Nanobody designs against a clostridial ATP synthase delta/epsilon subunit domain

The target was the ATP synthase F1 complex delta/epsilon subunit N-terminal domain-containing protein from Clostridia, and the sequence used may represent only one domain of it. The site was a patch of strands and adjoining loops with many nonpolar side chains.

Target sequence: MKSFALKILTPERTAFDGIVECLTVTDVNGLVTVLSGHAPMVSVLAPGPLMLLADGKKHIGQTSAGLLHVTREETAVIVDSFEWDAEPKE

Starting nanobody: QVQLVESGGGLVQAGGSLRLSCAVSGRISSIDAVGWFRQAPGKEREFVATILWNYGVPLYADSVKGRFTISRDTAKNMVFLQMNSLKIEDTALYYCAVIVGRPIFRVGSASDYDYWGQGTQVTVSS

Co-folded model of the target and the binder:
């Protein structure tokens, strides 16, 4: 399964830095899905859910508004704030 | 060419359940997502649900979350929409659609889907 490098950046920290299989984020026009093998692009993010799949595990969080920046080397989610959703216990 | 064939539509009472199927056939090198849209008379086509094919990740419109479940059978190139707790406002022509060879897309944007079925009618009565 193909993968790509992802960073989730806020002014305070790097909230995520790793390899993912897919990414879904909320832009101003709805949910955008990013897979491996894409051309460079930039998109404006709106507040909403973010989902990523890393090592076969789904992780969900919430972003503020911000920017999605896709390059050949990596994908960056650059937002004012980010919080992971609570993991189910057990 | 890719062909989509929907089935499983029909008449059902409010509160009831119905399962739609979509068979994807033809020359497909890579399926990225298969989803469902619906259109009621006089309204715009509306996103219902999609599944990210290789990952099994479902995505839903808010109006159907908790009531509808999308699933897939990768061996048969089929997608299913289990519709529970049906409401009169769920009445529509339901279309299956597929995204092929597109690494960035908006799951709720009909224009991002490459091939479409002819639709199957779902009618919910009181």
């Amino acid at each position: 399964m193909k993968s790509f490098a992802l960073k989730i950046l806020t002014p305070e920290r790097t909230a995520f830095d790793g390899i993912v299989e897919c990414l879904t984020v909320t832009d101003v026009n709805g949910l955008v899905t990013v897979l491996s093998g894409h051309a460079p692009m930039v998109s404006v993010l709106a507040p909403g859910p973010l989902m990523l799949l890393a090592d076969g595990k789904k992780h969900i969080g919430q972003t503020s508004a911000g920017l999605l920046h896709v390059t050949r080397e990596e994908t960056a989610v650059i937002v004012d704030s980010f919080e992971w959703d609570a993991e189910p216990k057990e | 060419q890719v062909q989509l064939v929907e089935s499983g539509g029909g008449l059902v009472q409010a509160g009831g359940s119905l399962r739609l199927s979509c068979a994807v056939s033809g020359r497909i090198s890579s399926i990225d997502a298969v989803g469902w849209f619906r259109q009621a008379p006089g309204k715009e086509r509306e996103f219902v649900a999609t599944i990210l094919w290789n990952y099994g990740v479902p995505l839903y419109a808010d109006s159907v979350k908790g009531r509808f479940t999308i699933s897939r059978d990768t061996a048969k190139n089929m997608v299913f929409l289990q519709m529970n707790s049906l409401k009169i406002e769920d009445t529509a022509l339901y279309y299956c659609a597929v995204i092929v060879g597109r690494p960035i897309f908006r799951v709720g944007s009909a224009s991002d889907y490459d091939y479409w079925g002819q639709g199957t009618q779902v009618t919910v009565s009181s």

Residues were numbered sequentially along each chain, without an antibody numbering scheme. At the start, the binder's CDR3 ran along target residues Leu31 to Leu35 and formed backbone hydrogen bonds with them, while CDR2 rested against a neighbouring surface that included target Cys22, Thr24 and Leu53. All structures and binding outcomes here were computed, and none was measured. Every edit was made in the binder, on the current lead, which was initially the starting design.

The first mutant changed leucine 52 to phenylalanine and isoleucine 104 to tryptophan, and predicted binding fell sharply. Leu52 had rested on target Thr33, and Ile104 on target Val34, His38 and Met41. No reliable binding pose emerged. Both replacements were bulkier, so crowding was plausible at either position.

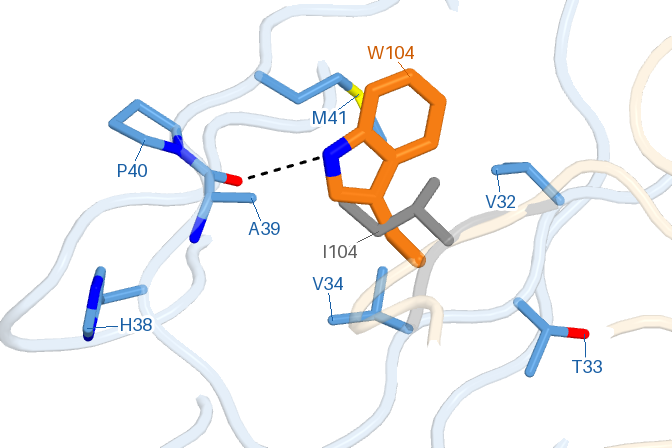
Isoleucine 104 to tryptophan near target Val34, His38 and Met41, with the old side chain gray, the new one orange and target residues blue. Here and below, any dashes link polar atoms that lie close in one sampled model; the text follows the consensus of the predictions, so the two can differ.

With tyrosine 55 to phenylalanine and proline 103 to valine, the binder outperformed the current lead in the prediction. Phe55 gave up a hydrogen bond to the backbone of target Glu21 but still packed against target Met1, Glu21, Cys22, Leu35 and Leu53, a largely nonpolar setting suited to a plain ring. Val103 kept the backbone bond to target Leu35 and traded contact with His38 for Ser36. Binder Ile104 shifted from target His38 to Ala39, and binder Val107 lost its backbone bond to target Leu31. Neither edit could be credited alone, and both were carried forward.

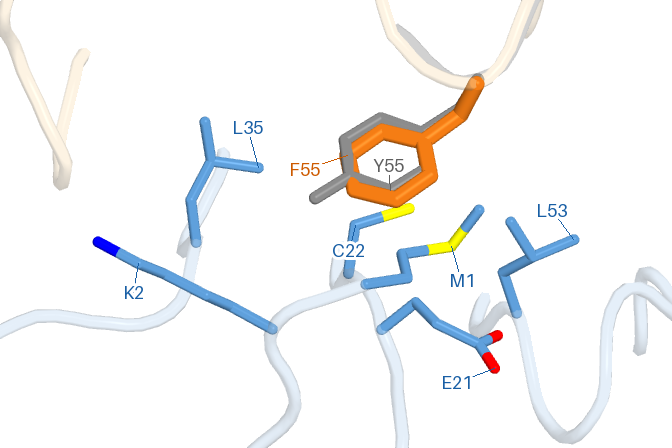
Tyrosine 55 to phenylalanine among target Met1, Glu21, Cys22, Leu35 and Leu53.

For leucine 52 to glycine with phenylalanine 55 to tyrosine, the computed result was a large loss relative to the current lead. The complex could not be modelled with confidence. Tyrosine had been accommodated in the starting design, so removing the side chain that covered target Thr33 seemed the likelier cause.

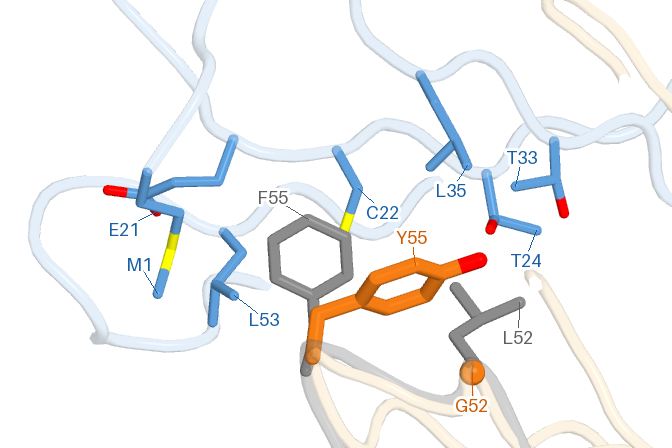
Phenylalanine 55 to tyrosine and leucine 52 to glycine, laid onto the earlier pose near target Cys22, Thr33 and Leu35.

Carrying isoleucine 104 to asparagine and valine 107 to methionine, the binder was predicted to bind far worse than the current lead. Ile104 had sat among target Val34, Ala39, Met41 and Val70, and Val107 against target Leu31. There was no dependable pose to inspect, but a polar amide would probably be costly to bury in the nonpolar cluster around position 104.

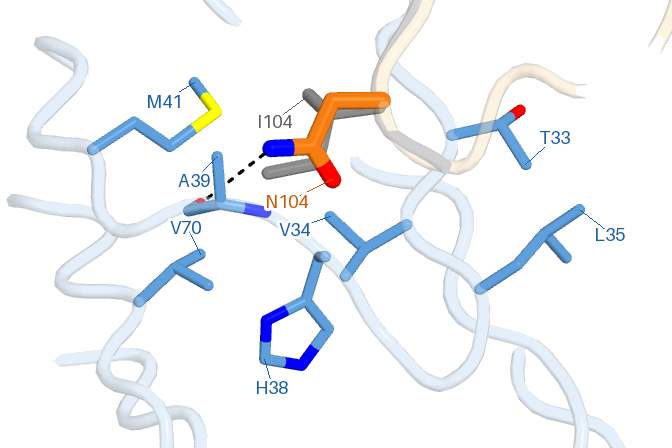
Isoleucine 104 to asparagine near target Val34, Ala39, Met41 and Val70.

Changing leucine 59 to valine and valine 103 to glutamine greatly reduced predicted binding. The shorter Val59 left target Thr24 and touched Leu31. Gln103 kept the backbone bond to target Leu35 but moved from Ser36 and Gly37 to His38, perhaps because it was too long to lie close to that loop.

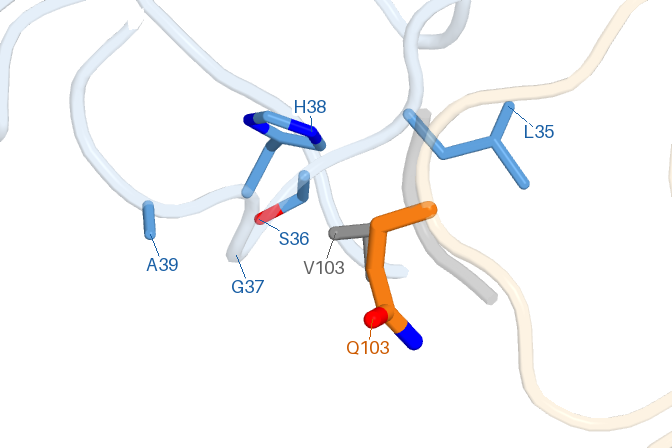
Valine 103 to glutamine beside target Leu35 through Ala39.

The mutant with aspartate 32 to leucine and phenylalanine 105 to tyrosine was computed to underperform the current lead badly. Both original residues had packed on target Leu35, and Phe105 had also touched target Thr33 and bonded to its backbone. With no trustworthy pose, a poorly placed hydroxyl and a disturbed CDR1 both remained possible explanations.

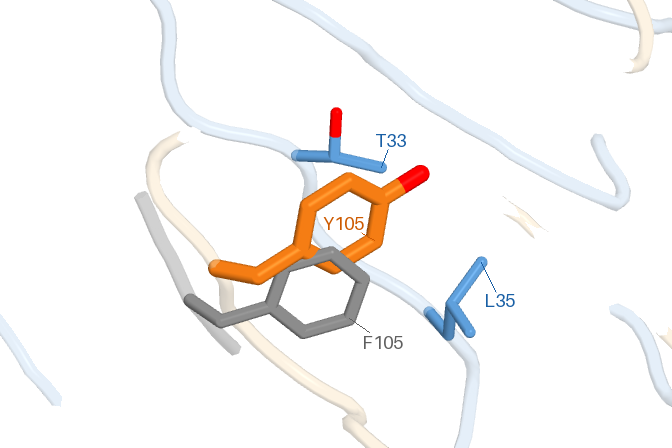
Phenylalanine 105 to tyrosine beside target Thr33 and Leu35.

Arginine 102 to lysine with phenylalanine 105 to leucine gave a predicted gain over the current lead. Position 102 only grazed target Leu35, before and after. Leu105 kept the backbone bond to target Thr33 and the packing on Leu35, but no longer packed on Thr33, while binder Arg106 lost touch with target Asn29. A smaller nonpolar side chain may have fitted more easily, though the contacts did not explain the gain. Both edits were kept.

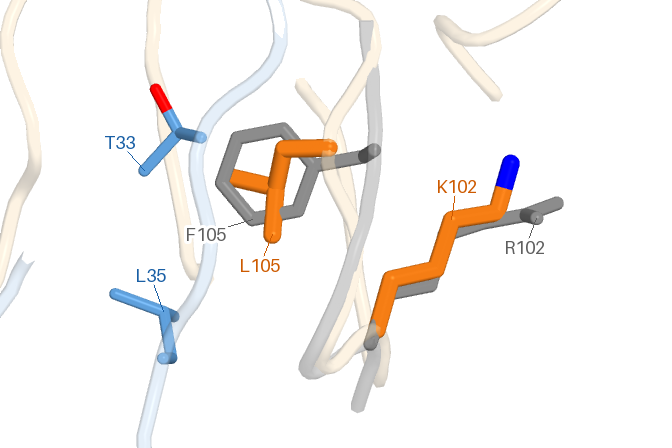
Phenylalanine 105 to leucine and arginine 102 to lysine, with target Thr33 and Leu35.

With leucine 52 to tyrosine and leucine 105 to methionine, the binder was expected to bind much more weakly than the current lead. The two leucines had covered target Thr33 and Leu35 respectively, and the mutant found no convincing pose. As with Phe52, a ring may have been too large, although the flexible methionine could also have contributed.

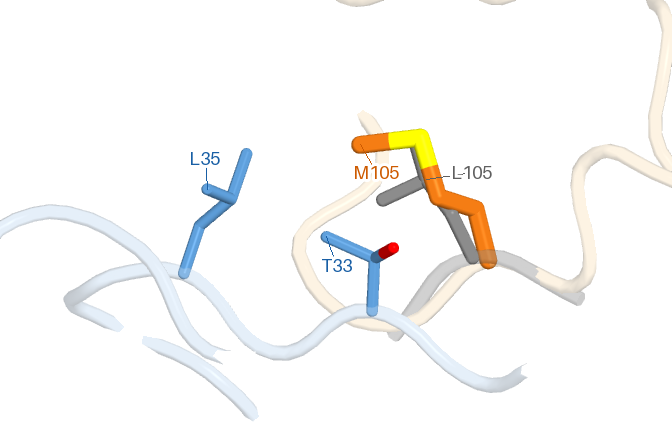
Leucine 105 to methionine beside target Thr33 and Leu35.

Changing phenylalanine 55 to lysine and valine 103 to tyrosine lowered predicted binding steeply. Lys55 lost target Cys22 and Leu35 and put a charge in a mostly nonpolar patch. Tyr103 reached target Lys2 and His38 and added a backbone bond to Ser36, but gave up packing on Leu35, Gly37 and Ala39. The extra bond apparently did not make up for these changes.

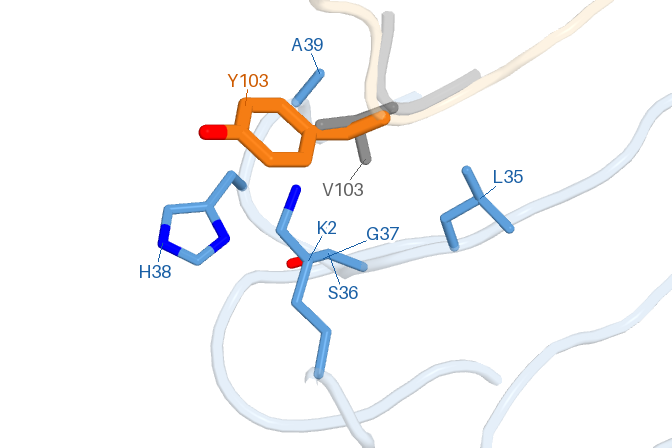
Valine 103 to tyrosine near target Lys2 and Leu35 through Ala39.

Given valine 103 to leucine and leucine 105 to phenylalanine, the binder fell far short of the current lead in the prediction. Phe105 restored packing on target Thr33, and binder Arg106 regained target Asn29. Leu103 kept its backbone bond but exchanged packing on target Leu35, Gly37 and Ala39 for His38, which the other large replacements had also touched.

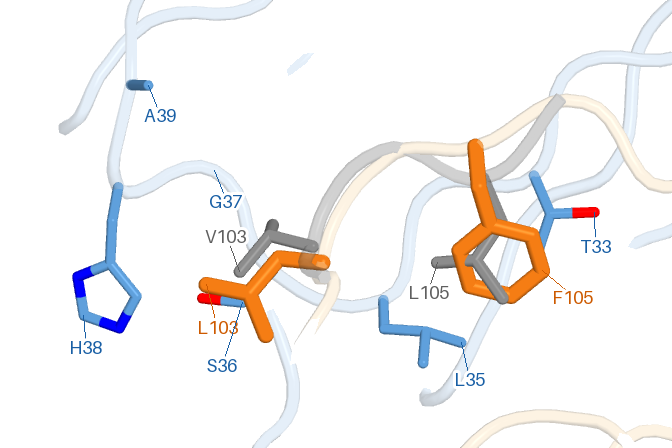
Valine 103 to leucine and leucine 105 to phenylalanine along target Thr33 and Leu35 through Ala39.

For valine 103 to serine with leucine 105 to phenylalanine, the modelled result was a loss relative to the current lead. Phe105 again packed on target Thr33, while Ser103 held only target Leu35. Binder Val57 and Val107 lost their contacts with target Leu53 and Leu31 respectively. This mutant differed from the previous one only at position 103 and lost less, suggesting that too small a side chain there cost less than too large a one.

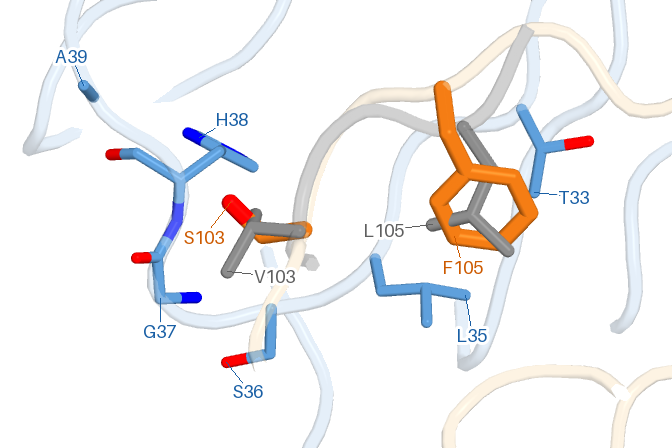
Valine 103 to serine and leucine 105 to phenylalanine along target Thr33 and Leu35 through Ala39.

Carrying isoleucine 104 to phenylalanine and glycine 108 to tyrosine, the binder was computed to bind far worse than the current lead. Phe104 kept target Val34 and Met41 but swapped Ala39 for Val32. Where glycine had only brushed target Leu31, Tyr108 packed along Asn29 to Val32 and hydrogen bonded to Asp27. Binder Val107 regained its backbone bond, but Arg106 lost its salt bridge to target Asp27, Val103 lost target Ala39, and Val57 lost target Leu53. The added bulk may have pushed CDR3 out of its closest fit.

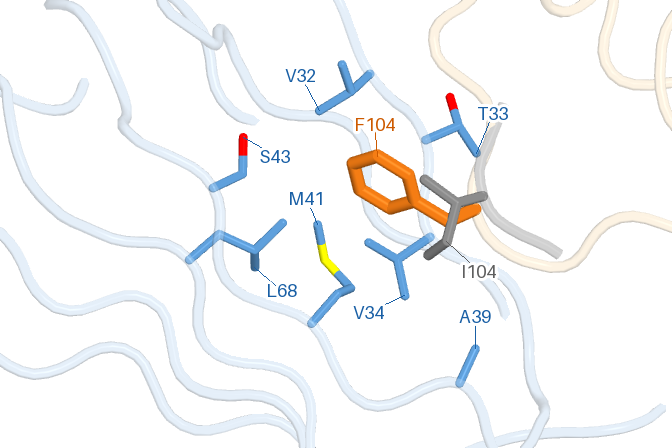
Isoleucine 104 to phenylalanine near target Val32, Val34, Ala39 and Met41.

Changing phenylalanine 55 to tyrosine and arginine 106 to serine sharply weakened predicted binding. No pose was reliable. Serine could not reproduce the arginine's salt bridge to target Asp27 and was probably too short to reach target Val32, but the effect of the returning tyrosine could not be separated out.

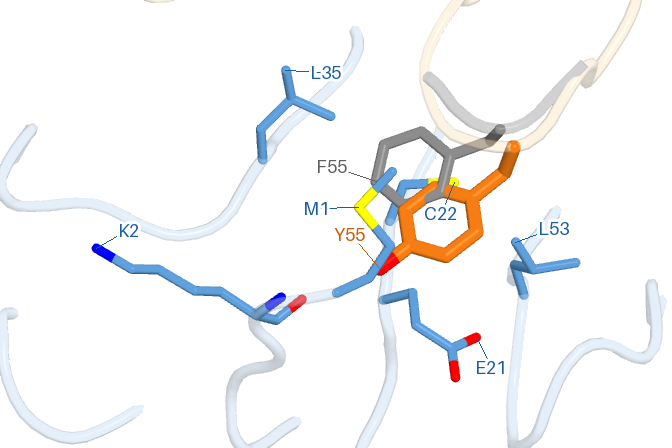
Phenylalanine 55 to tyrosine, laid onto the earlier pose near target Met1, Glu21, Cys22, Leu35 and Leu53.

With lysine 102 to leucine and leucine 105 to isoleucine, the binder was predicted to trail the current lead by a wide margin. The model could not place it confidently. Lys102 had hardly touched the target, whereas Leu105 had packed on target Leu35 and bonded to the backbone of Thr33. Branching nearer the backbone might have upset that fit, or losing the charge might have altered the loop.

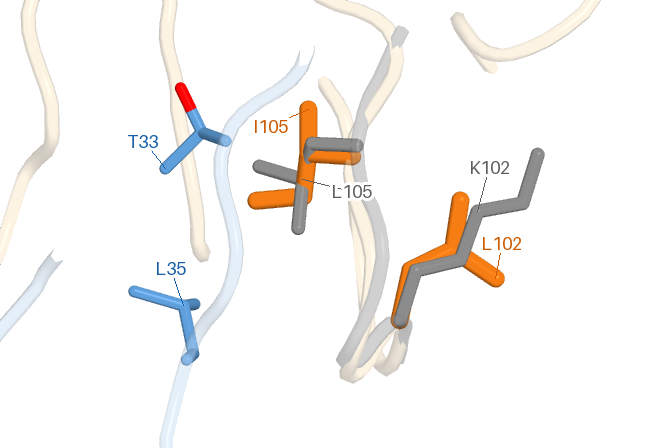
Leucine 105 to isoleucine and lysine 102 to leucine, with target Thr33 and Leu35.

Valine 107 to histidine with alanine 110 to proline produced a computed gain over the current lead. Val107 had touched only target Leu31. His107 packed on target Leu31, Val32 and Thr33, restored the backbone bond to Leu31 and added a hydrogen bond to Thr33, as suits a polar ring beside a threonine. Binder Leu105 gained packing on target Thr33, while Val57 lost target Leu53 and Arg106 loosened from target Val32. Position 110 made no steady contact in either form, but proline may have stiffened the loop, so the credit could not be divided. Both edits were retained.

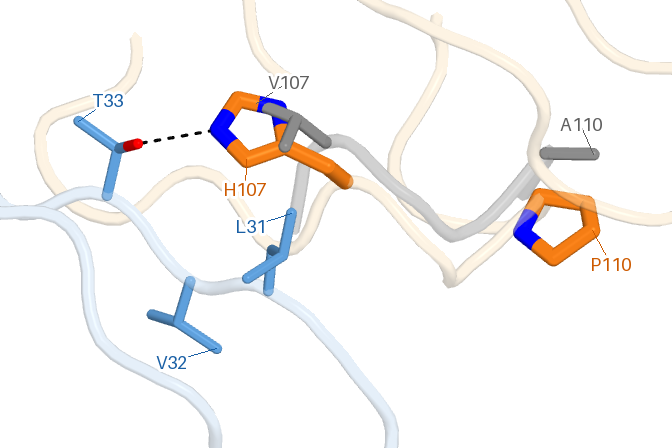
Valine 107 to histidine and alanine 110 to proline, with target Leu31, Val32 and Thr33.

Carrying isoleucine 104 to threonine and arginine 106 to valine, the binder was expected to bind far worse than the current lead. It had no credible pose. Arg106 by then only skimmed the target, while Ile104 still packed on target Val34, Ala39 and Met41. A smaller, polar side chain in that cluster seemed the likelier problem, though valine could have reshaped the loop.

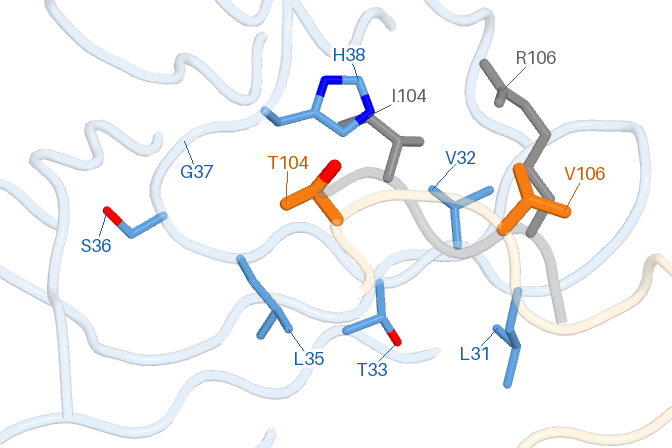
Isoleucine 104 to threonine and arginine 106 to valine, with target Leu31 through Thr33 and Leu35 through His38.

The best design overall was the His107 and Pro110 mutant, which also carried Phe55, Lys102, Val103 and Leu105. It was predicted to bind far better than the starting nanobody, with a confidently modelled interface.

Final nanobody: QVQLVESGGGLVQAGGSLRLSCAVSGRISSIDAVGWFRQAPGKEREFVATILWNFGVPLYADSVKGRFTISRDTAKNMVFLQMNSLKIEDTALYYCAVIVGKVILRHGSPSDYDYWGQGTQVTVSS

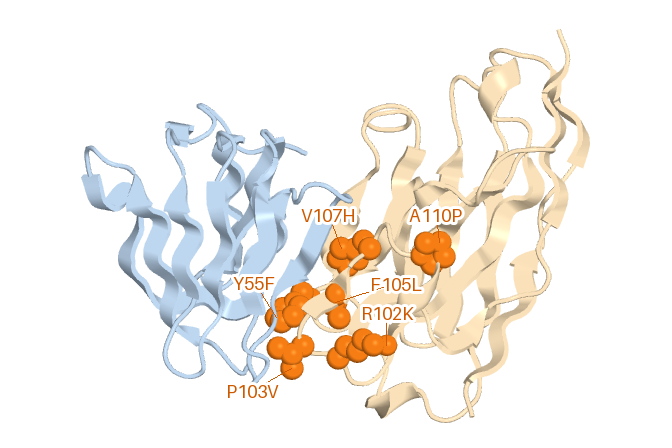
The whole final complex, with the target pale blue, the binder pale orange and side chains that differ from the start as orange spheres.

The predictions favored a CDR3 held by backbone hydrogen bonds from binder positions 103, 105 and 107 to target Leu35, Thr33 and Leu31. The preferred side chains were a compact valine at 103 against the target's Ser36 loop, isoleucine at 104 against target Val34, Ala39 and Met41, leucine at 105 over target Leu35, and histidine at 107 bonding to target Thr33. In CDR2 they favored leucine at 52 on target Thr33 and a nonpolar ring at 55 against target Met1, Glu21, Cys22 and Leu53. Binder Asp32, Val57 and Leu59 completed the interface on target Leu35, Met51 and Thr24 respectively.

The predictions disfavored mutants with rings or glycine at 52, lysine at 55, large side chains at 103, or aromatic or polar ones at 104. Both mutants lacking Arg106 also fared poorly, although its salt bridge was absent from the final model. Because edits always came in pairs, these single-position preferences remained inferences.